# Reshaping a nanobody against a carrier domain

The starting design was a 126-residue nanobody, its binding loops resting on a mostly helical patch of a carrier domain-containing protein from Actinomycetota. All structures and binding effects here were computed, not measured in a laboratory.

Target: MTPQRARELVEAALTRVAPDADLAALAPDADIREALELDSLDFLTYVETLSESSGCRIEEDDYPAFTTVAGGADFLVAHASAP

Starting nanobody: EVQLLESGGGEVQPGGSLRLSCAASGFTSLPLYMSWYRQAPGKQREWVSTIRVTGGALYAESVKGRFTISRDNAKNTLYLQMSSLRAEDTAVYYCAAVKRAVGSPDRMRESDVNYWGQGTLVTVKP

Predicted complex (target, then binder):
């Protein structure tokens, strides 16, 4: 999976839970829960959507990566590019 | 078993260049972040640079503009291109890898590193 494709998947999942968000204005390292005012259910829905769309298994210990767009993309590239 | 193996260290004159490599093996998935650290004689180990698996790079202010970090995910190999070397760059350079999420890599601490290499010595003659 390319970094560009990984970002596209992250942004698509965020749009699912925050359809009115201006993701282009969001810094890649901004905390999305604060920036998009996501509650705990929104965050879990976002991660589950990503898990389904990427085919990556995302465990609770992995959630810190998904608090930013850049971190989510890192995770997807690292785990979809198994050697 | 995970191994990080550095190479490319040596002796160089001020203003010279060196390229360090770190071959990573034994990972089941790519490390999220790979970093260079260095330790000069009698000093604490200090962070030099970090690169994300996606390619984004961060540098310590003391090396910004002189050093370039890169990685080849297909080979799982980390590089450090060093140029305009100075005497204060003399140190053992360590390869480091982070597998677990720690939030943003600019907030990563040395204690978050999961694996260390053995180090490669760079000596810049005054």
């Amino acid at each position: 999976m390319t970094p560009q494709r990984a970002r596209e998947l992250v942004e698509a999942a965020l749009t699912r839970v925050a359809p009115d968000a201006d993701l282009a204005a969001l810094a890649p390292d901004a905390d999305i829960r604060e920036a998009l005012e996501l509650d705990s259910l929104d965050f879990l829905t976002y991660v589950e959507t990503l898990s389904e769309s990427s085919g990556c298994r995302i465990e609770e210990d992995d959630y810190p990566a998904f608090t930013t767009v850049a971190g989510g993309a890192d995770f997807l590239v690292a785990h979809a590019s198994a050697p | 078993e995970v191994q990080l193996l550095e190479s490319g260290g040596g002796e160089v004159q001020p203003g010279g260049s060196l390229r360090l490599s770190c071959a990573a093996s034994g990972f089941t998935s790519l490390p999220l972040y790979m970093s260079w650290y260095r330790q000069a004689p009698g000093k604490q180990r200090e962070w030099v640079s970090t690169i994300r698996v996606t390619g984004g790079a961060l540098y310590a202010e003391s090396v910004k503009g002189r050093f370039t970090i890169s990685r080849d995910n297909a080979k799982n190999t980390l590089y450090l291109q060093m140029s305009s070397l100075r005497a204060e760059d003399t140190a053992v350079y360590y390869c480091a890898a982070v597998k677990r999420a720690v939030g943003s890599p600019d907030r990563m601490r040395e204690s978050d590193v999961n694996y260390w290499g053995q180090g490669t010595l760079v000596t810049v003659k005054p």

Numbering runs sequentially along each chain, not by an antibody scheme. The binder's CDR2 gathered around target D74: R52 formed a salt bridge to it, T54 made a hydrogen bond, and V53 lay against it. In CDR1, S29 and L30 met target H79 and A78, respectively. In CDR3, A101 touched target P64 and A65, while D106 sat near the like charge of target D29.

Each round mutated the best design so far, the incumbent.

## Round 1: L to F at position 30, T to L at 54

With these mutations, the target was expected to be held more weakly. Binder L30 had touched target A78, and T54 had hydrogen-bonded to target D74. Leucine's side chain cannot make that bond, a possible cause, though the variant could not be placed reliably.

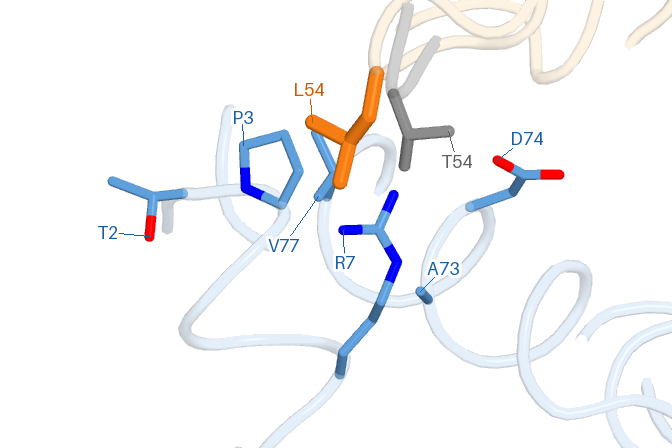
T to L at 54 on the earlier pose, with the old side chain gray, the new orange, and target residues, including P3, D74 and V77, blue. Here and below, any dashes link polar atoms that lie close in one sampled model; the description keeps to bonds found in a majority of the models.

## Round 2: L to K at positions 30 and 32, A to W at 101

Following these changes, predicted binding was severely impaired, and the pose became uncertain. Both binder leucines had lain near target A78, so charged lysines may have suited that spot poorly. The tryptophan's effect could not be separated out.

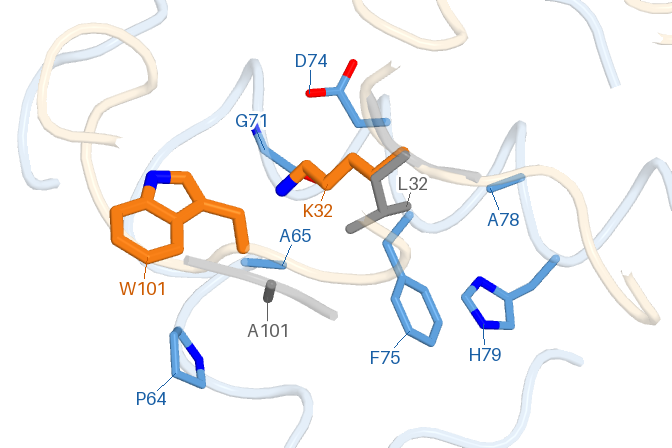
L to K at 32 and A to W at 101, on the earlier pose near target P64, A65 and F75.

## Round 3: R to Y at position 52, G to P at 103, S to H at 104

Against the incumbent, this variant ranked far lower for predicted binding. No dependable pose emerged, but only binder R52 had made steady contact among these three, making its salt bridge to target D74 the likeliest loss.

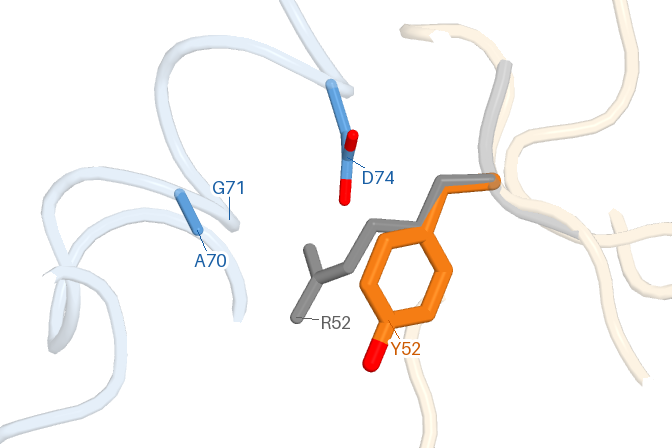
R to Y at 52, on the earlier pose near target A70, G71 and D74.

## Round 4: T to W at position 28, R to Y at 52, T to Y at 54

If adopted, these mutations were predicted to loosen the hold greatly. Binder T28 had only grazed target A82, but R52 and T54 were the polar partners of target D74. Bulky rings probably replaced them badly, although the new arrangement was unresolved.

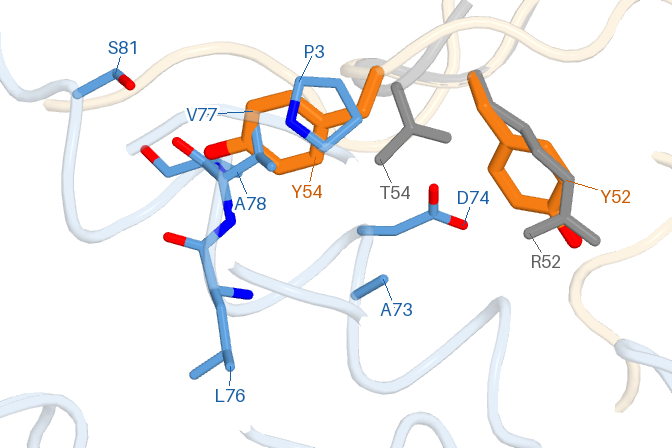
R to Y at 52 and T to Y at 54, on the earlier pose near target D74 and V77.

## Round 5: R to G at position 52, T to V at 54

After this pair, modelled binding fell sharply, leaving no trustworthy pose. Glycine removed the charge, and valine kept threonine's shape without its hydroxyl. Since neither added bulk, lost polar contacts with target D74 offered the simplest explanation.

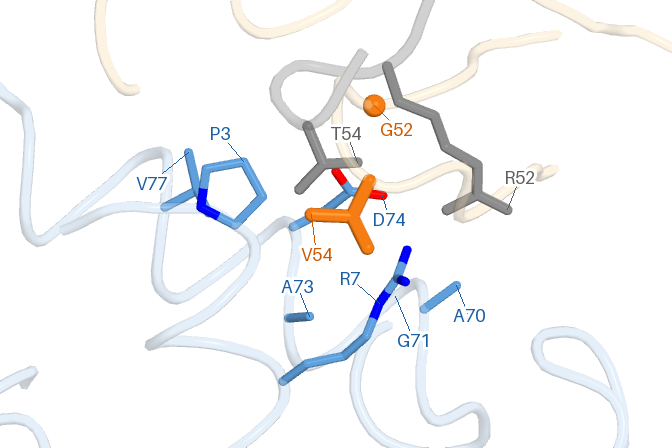
R to G at 52 and T to V at 54, beside target A73, D74 and V77.

## Round 6: F to L at position 27, G to K at 103

Benchmarked against the incumbent, predicted binding ranked far lower. Neither binder residue had steadily touched the target, and the variant's placement was uncertain, so contacts did not explain the drop.

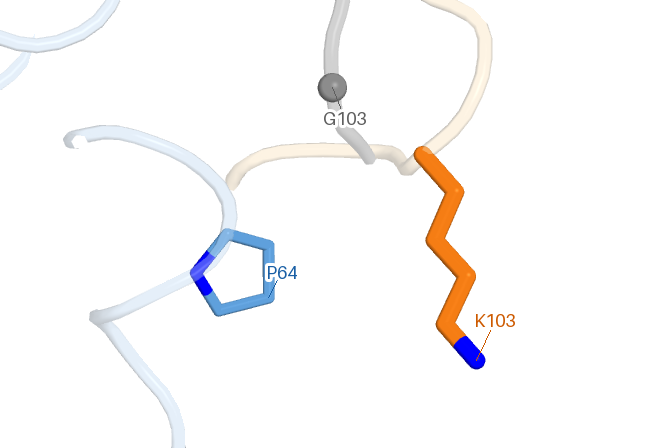
G to K at 103, on the earlier pose near target P64.

## Round 7: F to L at position 27, L to W at 30, A to F at 101

With these substitutions, a much weaker grip was expected. Tryptophan may have crowded the place where binder L30 met target A78. However, no clear pose supported this, and the mutation at 27 had also featured in the previous loss.

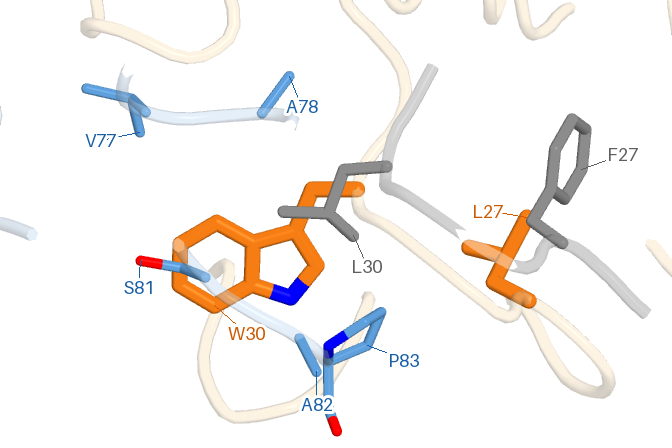
F to L at 27 and L to W at 30, with target A78, S81 and P83.

## Round 8: S to H at position 29, A to W at 101

Following these mutations, the complex showed improved predicted binding, and both were carried forward. The partners were unchanged: binder H29 lay against target H79, and binder W101 against target P64 and A65. Larger rings plausibly covered them better, and tryptophan often pairs well with proline. Neither mutation was tested alone, but the result cast suspicion on round 2's lysines.

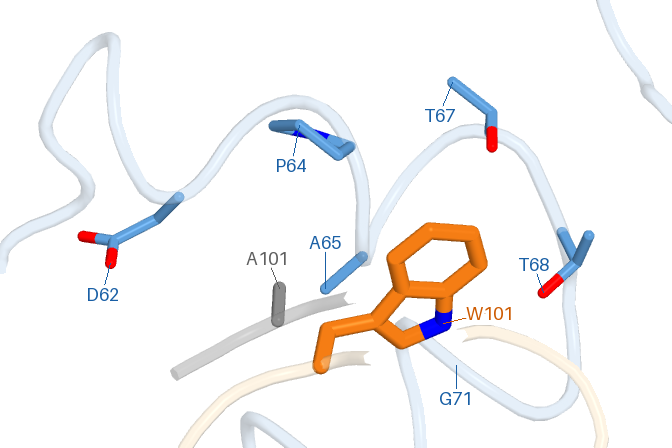
A to W at 101, beside target P64, A65 and G71.

## Round 9: V to T at position 98, N to D at 114

Compared with the new incumbent, this variant ranked higher for predicted binding and replaced it. Neither position held a steady target contact before or after, but binder W101 now also reached target G71. The mutations may have adjusted how CDR3 sat.

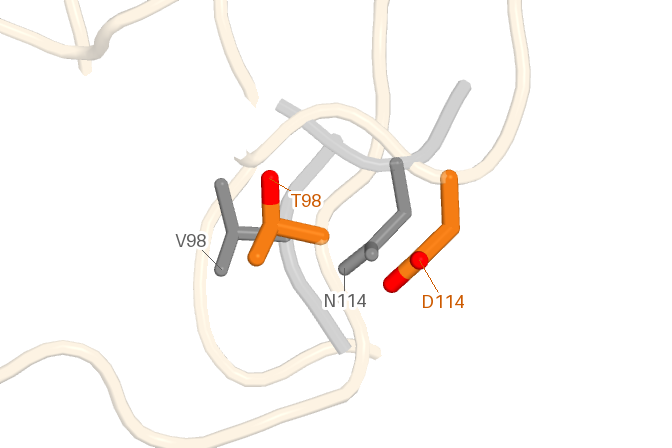
V to T at 98 and N to D at 114, with no target residue near enough to draw.

## Round 10: V to Y at position 53, W to I at 101

Had these been adopted, the modelled hold would have been far weaker. Binder V53 had nestled against target D74, V77 and A78, where tyrosine may have been too large. Isoleucine offered less surface than tryptophan for target P64, A65 and G71. Without a reliable pose, both remained suspects.

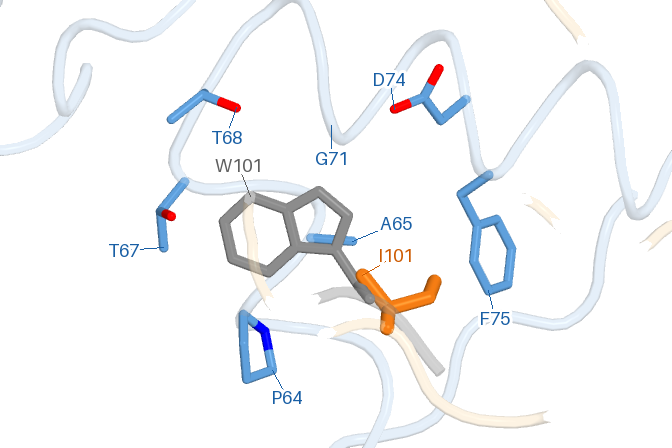
W to I at 101, on the earlier pose near target P64, A65 and G71.

## Round 11: V to L at position 53, T to S at 54

After these mutations, computed binding was badly impaired and the pose doubtful. Serine retained a hydroxyl but lacked the methyl of binder T54, which had fitted among target P3, A73, D74 and V77. Both replacements also lost branching next to the backbone, suggesting that shape mattered alongside polarity.

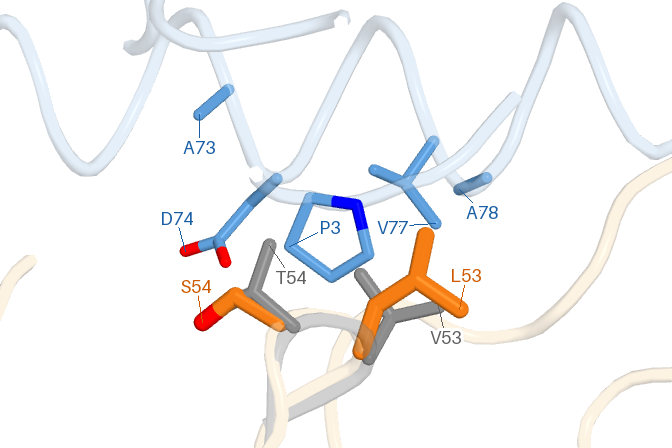
V to L at 53 and T to S at 54, on the earlier pose near target P3, D74 and V77.

## Round 12: H to Q at position 29, S to H at 104

This variant ranked about level with the incumbent for predicted binding and was not kept. Binder Q29 preserved contact with target H79 and added a hydrogen bond. Binder S104 had by now been hydrogen-bonding to target D29; histidine instead leaned on D29 and bonded to target T68. Binder L30 also reached target P83, yet the extra contacts brought no clear gain.

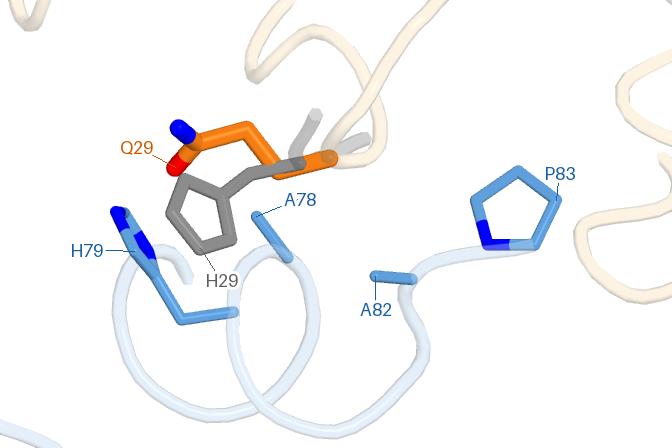
H to Q at 29, beside target A78, H79 and P83.

## Round 13: L to I at position 30, Y to H at 33, S to F at 104

With these changes, the target was predicted to be held far more weakly. Binder I30 touched target A78 and S81 but lacked L30's backbone hydrogen bond to A78. Binder F104 lost the bond to target D29, and H33 merely brushed target D74.

Nearby, binder R52 gained packing against D74 while L32 lost it, and T54 slipped off target A73. Together, the losses probably outweighed the gains.

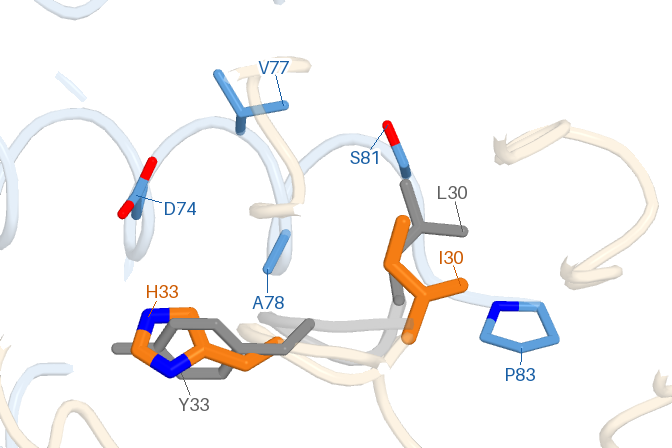
L to I at 30 and Y to H at 33, with target D74, A78 and S81.

## Round 14: T to F at position 28, S to D at 104

Following this pair, modelled binding was impaired. Binder F28 settled against target P83, which threonine had only skimmed. But binder D104 faced target D29 with a like charge where serine had offered a hydrogen bond, so repulsion was a plausible cause.

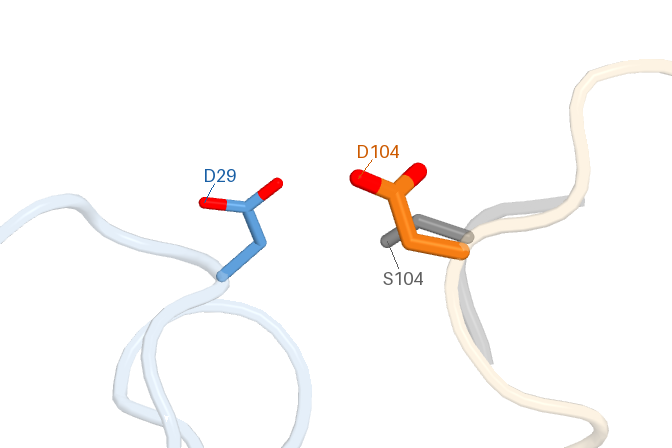
S to D at 104, beside target D29.

## Round 15: L to Y at position 58, K to T at 99, G to P at 103

Set against the incumbent, this variant ranked higher for predicted binding, and all three mutations were retained. None of these positions steadily contacted the target before or after. Binder R52 regained packing against target D74, while W101 lost target G71. Proline may have stiffened CDR3, but the contacts left the cause open.

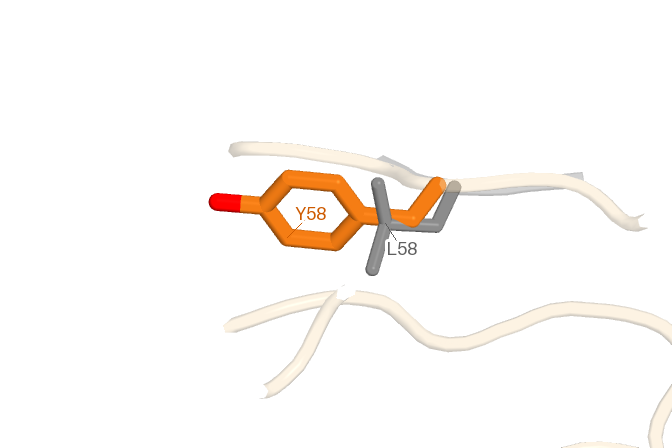
L to Y at 58, with no target residue near enough to draw.

## Round 16: H to W at position 29, Y to I at 33

If adopted, these mutations were expected to weaken the hold considerably. Binder W29 still met target H79, while I33 lost tyrosine's faint touch on target D74. Such small contact changes hardly explained the fall; perhaps Y33 had supported the binder's own loops.

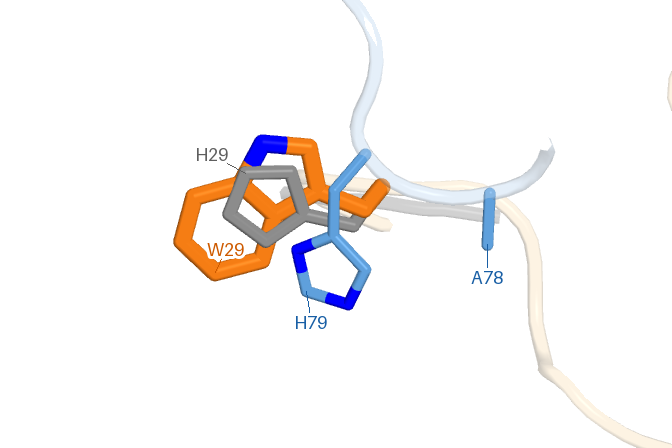
H to W at 29, beside target A78 and H79.

## The resulting design and what the target wanted

The best design came from round 15 and included the mutations of rounds 8 and 9. Its predicted binding ranked far above the start, with a confidently modelled interface.

Final nanobody: EVQLLESGGGEVQPGGSLRLSCAASGFTHLPLYMSWYRQAPGKQREWVSTIRVTGGAYYAESVKGRFTISRDNAKNTLYLQMSSLRAEDTAVYYCAATTRWVPSPDRMRESDVDYWGQGTLVTVKP

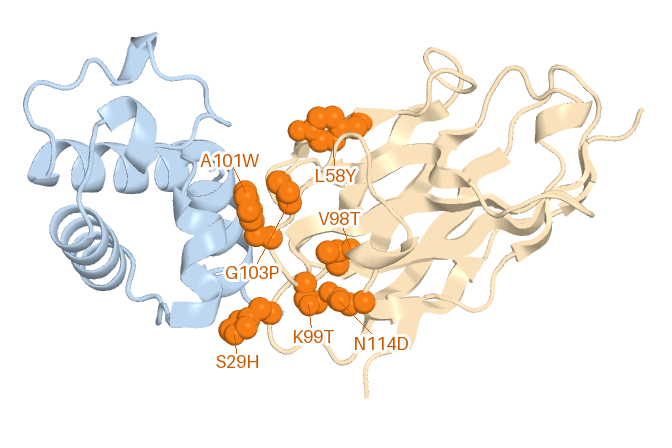
The final complex, with the target pale blue, the binder pale orange and the mutated side chains as orange spheres.

The predictions favored a binder centered on target D74, with positively charged R52 for the salt bridge, compact, branched V53 for packing, and T54 for both packing and hydrogen bonding. In CDR1, they favored keeping two nonpolar leucines: L32 against target D74, and L30 against target A78, S81 and P83, with its backbone bonded to A78.

At the flanks, they favored a broad aromatic, binder W101, over target P64 and A65, and histidine, or possibly glutamine, at binder position 29 against target H79. Binder Y58, T98, T99, P103 and D114 arrived in beneficial groups without making steady contact, so positions off the interface also deserved attention.

The predictions argued against altering binder positions 52 to 54, replacing those leucines or Y33, or placing an acidic side chain beside target D29. Because every round combined mutations, each of these single-position preferences remained an inference.